# A minibinder against a PqqD family protein

The target was a PqqD family protein from Erythrobacteraceae.

Target sequence: MTQAKEMQQIFAPADDVLMSDAGELKVLMSMQQGHFVELNATGRAIWERLDGMATLAAIAADLQDVYDIPPEQCEAEVLEFVGNLREHRLVEPRD

Starting binder, 64 residues: MSKEEKLEAFLRKILKEPRPEGSWSKATFEQHFKVIKDLLERAEEKGAEPQKEAIKEFKEEFGL

Modelled complex:
Amino acid sequence: MTQAKEMQQIFAPADDVLMSDAGELKVLMSMQQGHFVELNATGRAIWERLDGMATLAAIAADLQDVYDIPPEQCEAEVLEFVGNLREHRLVEPRD
Amino acid sequence: MSKEEKLEAFLRKILKEPRPEGSWSKATFEQHFKVIKDLLERAEEKGAEPQKEAIKEFKEEFGL
């Protein structure tokens, strides 16, 4: 799958994911696999936009605007982060 | 072991990402303890099988 096609994907949080916050700390837990993932600032920004409606391209475009980062870098970071979440079953495709 | 060291060891077992050594400077012990306790208690309430060992270990390590 090309990067252009990957960026048209839509993801939402998986059904059995719990999350908890303290200050800037956010941790996700997959109840299905028992996996815990701690999010940094970039990860939180991406996670908050994974709503089952926005494409990864739309998310990356919004983040480029908010954080003034190069488009190619932003797209790569979004793909890498979402891929990691998918590996831990924290998100599922909606399309 | 101090409470901080116990929690760090516990987190290294359950988090899927490697933690940098000596990384307490941003997230405090209290913040991590609160978040992990909350998640494990909610997992226990829901009967989550994959977390049963982590829940047992957490309770034993921290006297809960």

The site centred on the target's strands, where L18, L25, V27, M29 and F36 formed a nonpolar surface beside the acidic E38. The binder laid helix 2 across this surface, while the loop after helix 1 followed target residues H35 to E38. All structures and binding effects described here were computed, not measured. Each variant was compared with the template, the best design up to that point.

## Q51I

Once Q51I was made, the predicted interaction was essentially preserved. In helix 3, glutamine had hydrogen-bonded to the backbone of target S30. Isoleucine lost that bond but added F36 to its contacts with target M29 and G34, apparently an even trade. The template kept Q51.

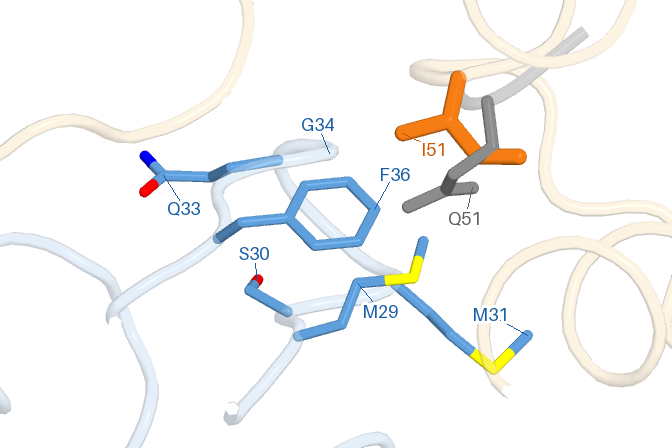
Q51I, with the old side chain gray, the new one orange, and target residues including M29, S30 and F36 blue. Here and below, any dashes link polar atoms that lie close in one sampled model; the text follows the consensus of the predictions, so the two can differ.

## H32Y

For H32Y, the predicted outcome was little change in affinity. Both rings at this helix 2 position rested on target L25 and hydrogen-bonded to target E38, suggesting that they did the same job. Histidine stayed.

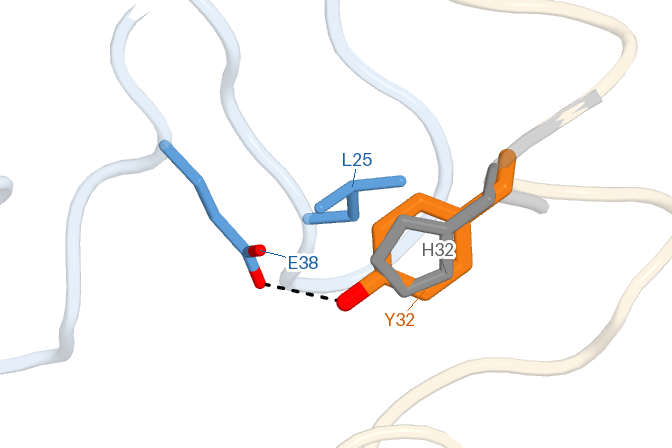
H32Y beside target L25 and E38.

## L39Y

The computed effect of L39Y was much weaker binding. Leucine, in helix 2, had nestled among target L18, M19, S20, V27, M29 and F36. Tyrosine may have been too bulky or polar there, but the variant could not be placed reliably, leaving its contacts unknown.

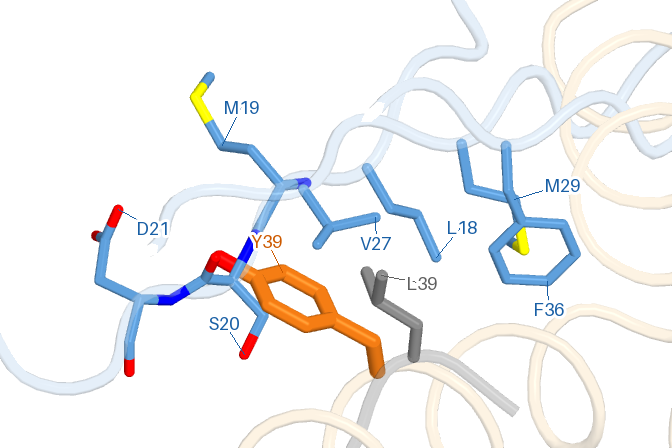
L39Y laid onto the template's pose, among target residues including L18, V27, M29 and F36.

## I14Y

The I14Y variant was predicted to be a stronger binder and became the template. Tyrosine kept the helix 1 contact with target F36 and added a backbone hydrogen bond to it. Binder K16 and S25 gained hydrogen bonds to target E38, and binder P18 reached target F81, although losses included binder R19's salt bridge to E38. A better-seated loop may explain the gain.

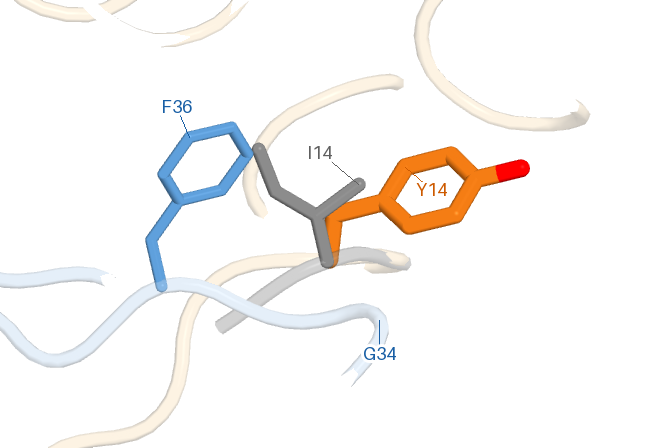
I14Y beside target G34 and F36.

## R19D+S23A

As modelled, R19D+S23A left the binder holding about as tightly. Loop position 19 merely grazed the target before and after. Alanine 23 gained contact with target E38 as binder S25 lost its hydrogen bond there, changes that perhaps cancelled. Neither substitution was kept.

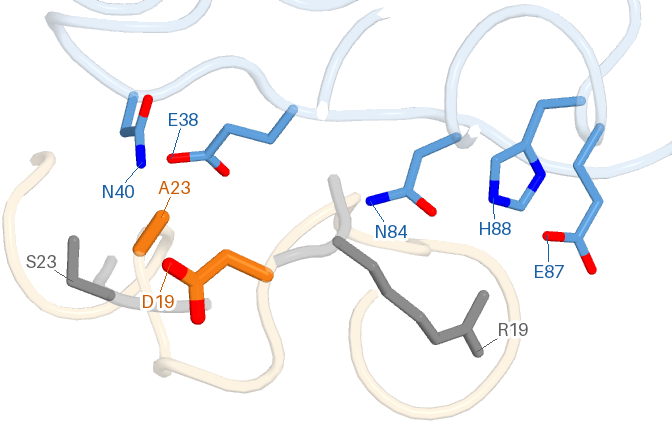
R19D+S23A with nearby target residues, including E38 and N40.

## Y14Q+A43V

With Y14Q+A43V in place, the predicted interaction was severely undermined, and no dependable bound structure emerged. Glutamine removed the ring that had lain against target F36, while valine enlarged a helix 2 residue that had only brushed target L18, M29 and M31. Either could have been responsible.

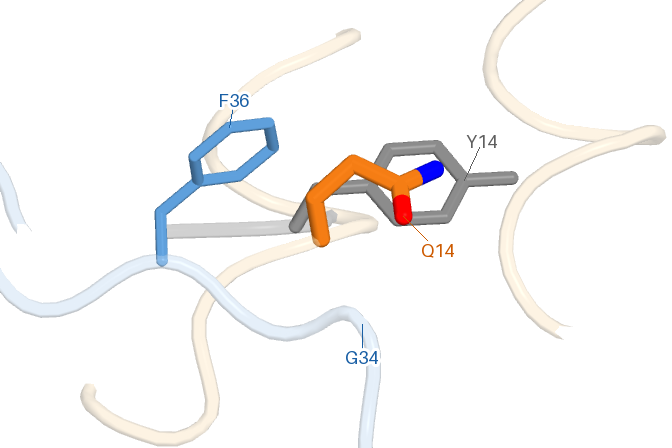
Y14Q near target G34 and F36.

## F10G+K46N

For F10G+K46N, the prediction was a large loss of affinity. Asparagine retained lysine's contact with target M31, and glycine gave up only a glancing contact with target F36. However, binder L15 lost its hold on target F36 and E38, and binder K16 its backbone bond to E38. Glycine may have destabilized helix 1 and the adjoining loop, though it was not tested alone.

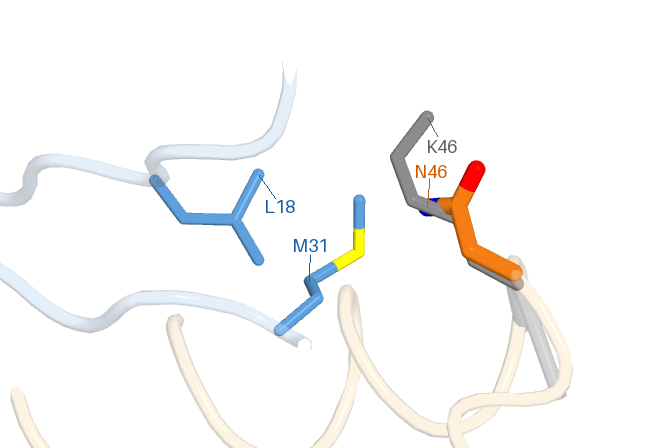
K46N beside target L18 and M31.

## K16H

The expected effect of K16H was neither stronger nor weaker binding. Histidine in this loop position still lay against target H35 and H88 and kept the backbone bond to F36, though not the one to E38. Lysine's charge seemed dispensable, but the template was unchanged.

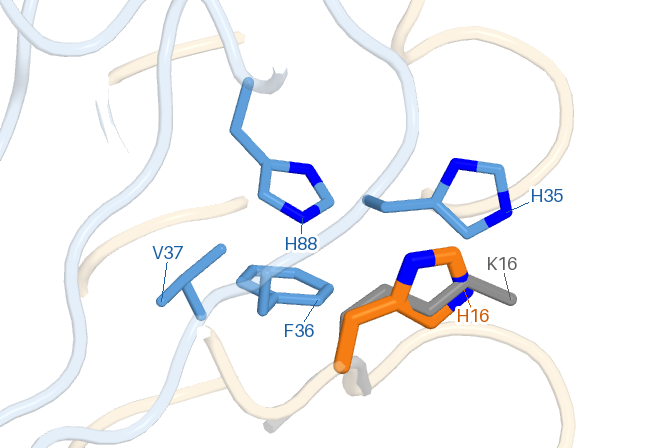
K16H with target H35, F36, V37 and H88.

## V35L

The V35L variant was computed to be a far weaker binder. Both side chains reached from helix 2 to target S20, D21, A22, L25 and V27, so the contacts did not explain the loss. Possibly the longer leucine fitted poorly in a space suited to compact valine.

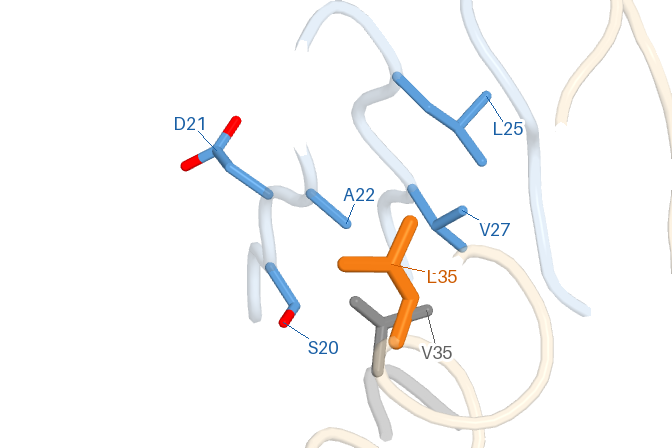
V35L against target S20, D21, A22, L25 and V27.

## E17R

By prediction, E17R left the binder gripping the target more tightly, and it was carried forward. The loop glutamate had scarcely met target E38, whereas arginine lay against it and formed a salt bridge. Replacing a like charge with an opposite one plausibly supplied the gain.

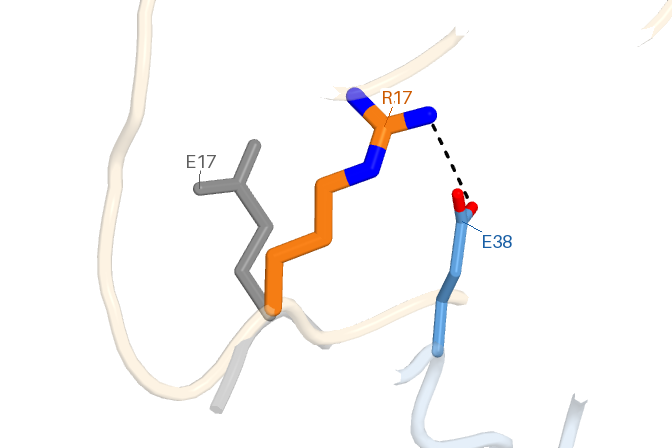
E17R beside target E38.

## Q51I on the updated template

When Q51I was made again, the modelled interaction remained comparable to the template's. Isoleucine surrendered hydrogen bonds to the backbone of target S30 and Q33, kept contact with M29 and added G34. Packing again seemed to offset lost polar bonds, and glutamine stayed.

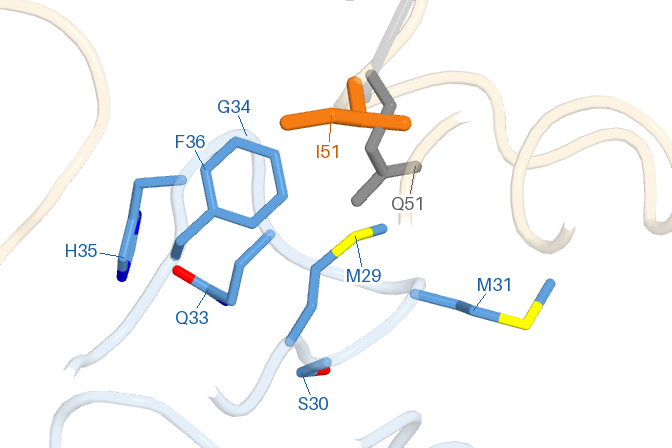
Q51I among target residues including M29, S30, Q33 and G34.

## R17L

The predicted outcome for R17L was a loss of affinity. Leucine still touched target E38 but could not form the salt bridge, and binder W24 lost contact with target E38, L39 and N40. Nonpolar contact alone appeared a poor replacement for arginine beside this acid.

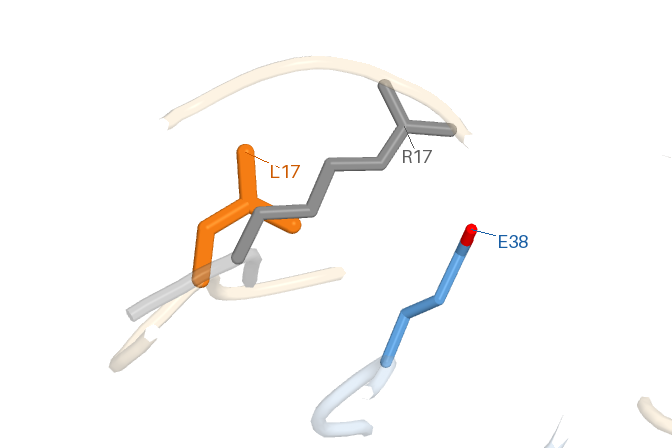
R17L beside target E38.

## H32Y+P50K

H32Y+P50K had little computed effect on binding and was not retained. Tyrosine again preserved the contacts with target L25 and E38. In helix 3, lysine met target Q32 and Q33 just as proline had, suggesting a tolerant position.

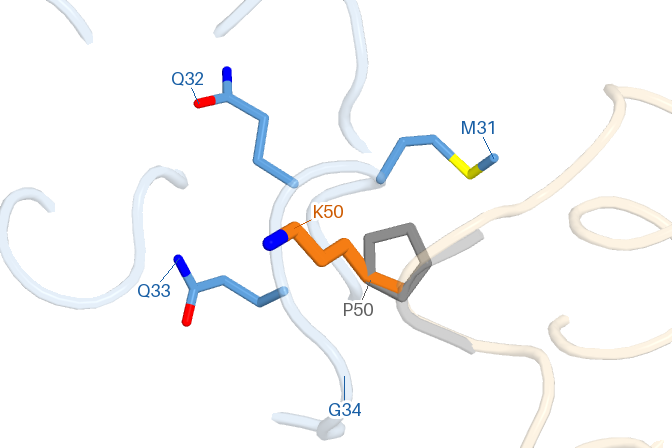
P50K near target M31, Q32, Q33 and G34.

## P20S+E21F

The P20S+E21F variant was predicted to bind more strongly and became the template. These loop positions had previously made almost no contact. Serine now hydrogen-bonded to target N40 and T42 and touched F81. Phenylalanine settled against target T42, Y67, I69 and E77, its backbone bonding to T42. The pair extended the interface over the target's helices, a likely source of the gain, although their contributions were not separated.

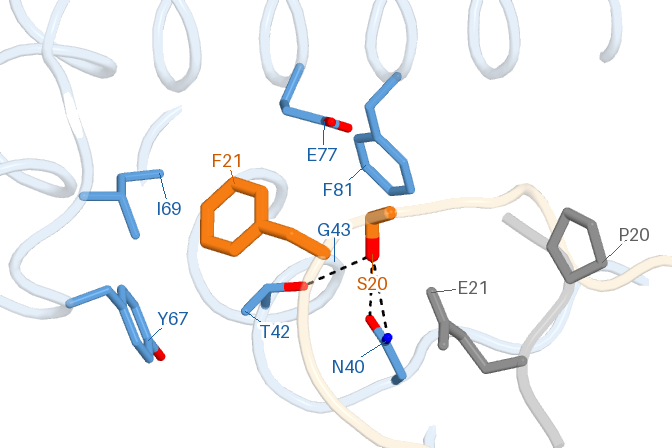
P20S+E21F, with the old binder laid onto the new pose, near target residues including N40, T42, Y67 and F81.

## L39H

Once L39H was introduced, the predicted interaction was weakened. Histidine kept leucine's neighbours and added hydrogen bonds to target S20 and the V27 backbone, but binder D38 lost its own bond to that serine. The new bonds probably failed to repay the cost of burying a polar ring.

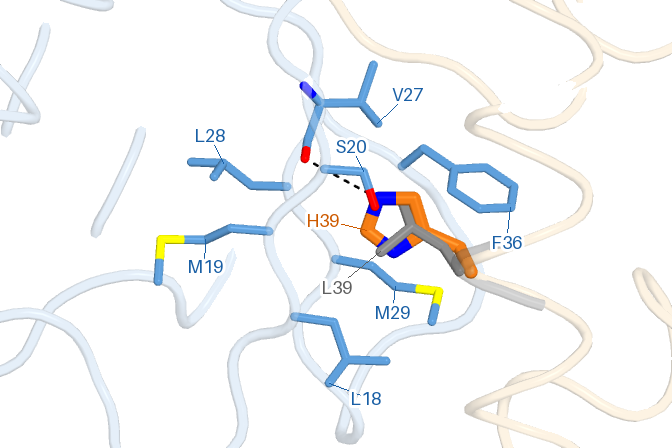
L39H among target residues including S20, V27, M29 and F36.

## L15H+F21T

For L15H+F21T, the computed result was a steep fall in affinity. Histidine hydrogen-bonded to target E38 but lost leucine's contacts with F36 and V37. Threonine bonded to target E77 but abandoned T42, Y67 and I69. Both loop positions exchanged nonpolar packing for a polar bond, and either or both may have caused the fall.

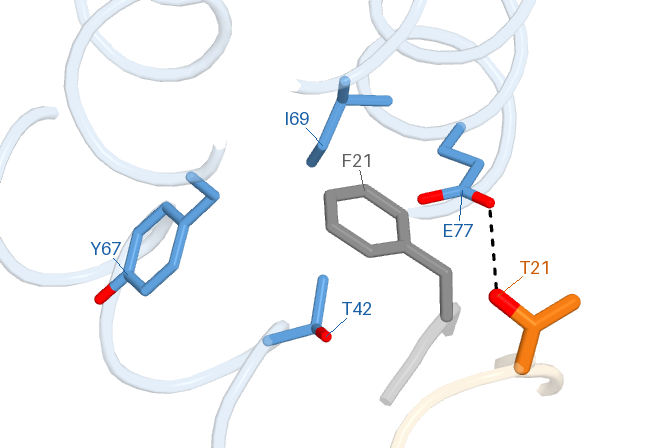
F21T with target T42, Y67, I69 and E77.

## R17Q+L39Y

The expected effect of R17Q+L39Y was far weaker binding. Glutamine hydrogen-bonded to target E38, which arginine in this template touched without a salt bridge. Tyrosine bonded to the backbone of target M19, S20 and V27, while binder A27 and H32 lost contact with target L25. Crowding by tyrosine would fit the result for L39Y alone, though R17Q may have contributed.

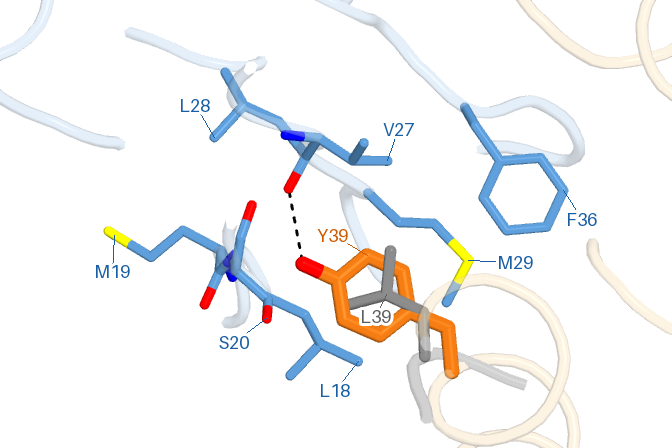
L39Y among target residues including M19, S20, V27 and F36.

## The resulting design

The best design carried I14Y+E17R+P20S+E21F. It was predicted to bind far better than the starting binder, with a confidently modelled interface.

Final sequence: MSKEEKLEAFLRKYLKRPRSFGSWSKATFEQHFKVIKDLLERAEEKGAEPQKEAIKEFKEEFGL

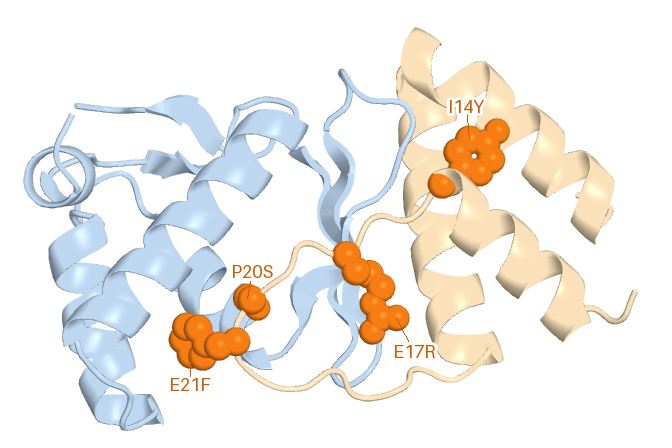
The whole final complex, with the target pale blue, the binder pale orange and side chains that differ from the start as orange spheres.

## What this target wanted from a binder

The predictions favored aliphatic side chains of particular sizes where helix 2 crossed the target's strands: valine at binder position 35 and leucine at 39. Leucine at 35 and polar rings at 39 were substitutions to avoid, even when the rings added hydrogen bonds.

In helix 1 and the following loop, they favored aromatic Y14 against target F36, backbone pairing through binder position 16, and arginine at 17 beside target E38. Serine at binder position 20 together with phenylalanine at 21 added polar bonds and aromatic packing around target T42, Y67 and F81. Paired substitutions that removed binder F10, Y14, or L15 and F21 all fared badly, arguing for keeping those large, mostly nonpolar side chains.

Binder positions 16, 19, 23, 32, 50 and 51 tolerated the alternatives tried without benefit. The predicted gains came from engaging more of the target through the loop and the end of helix 1 while leaving the helix 2 core intact.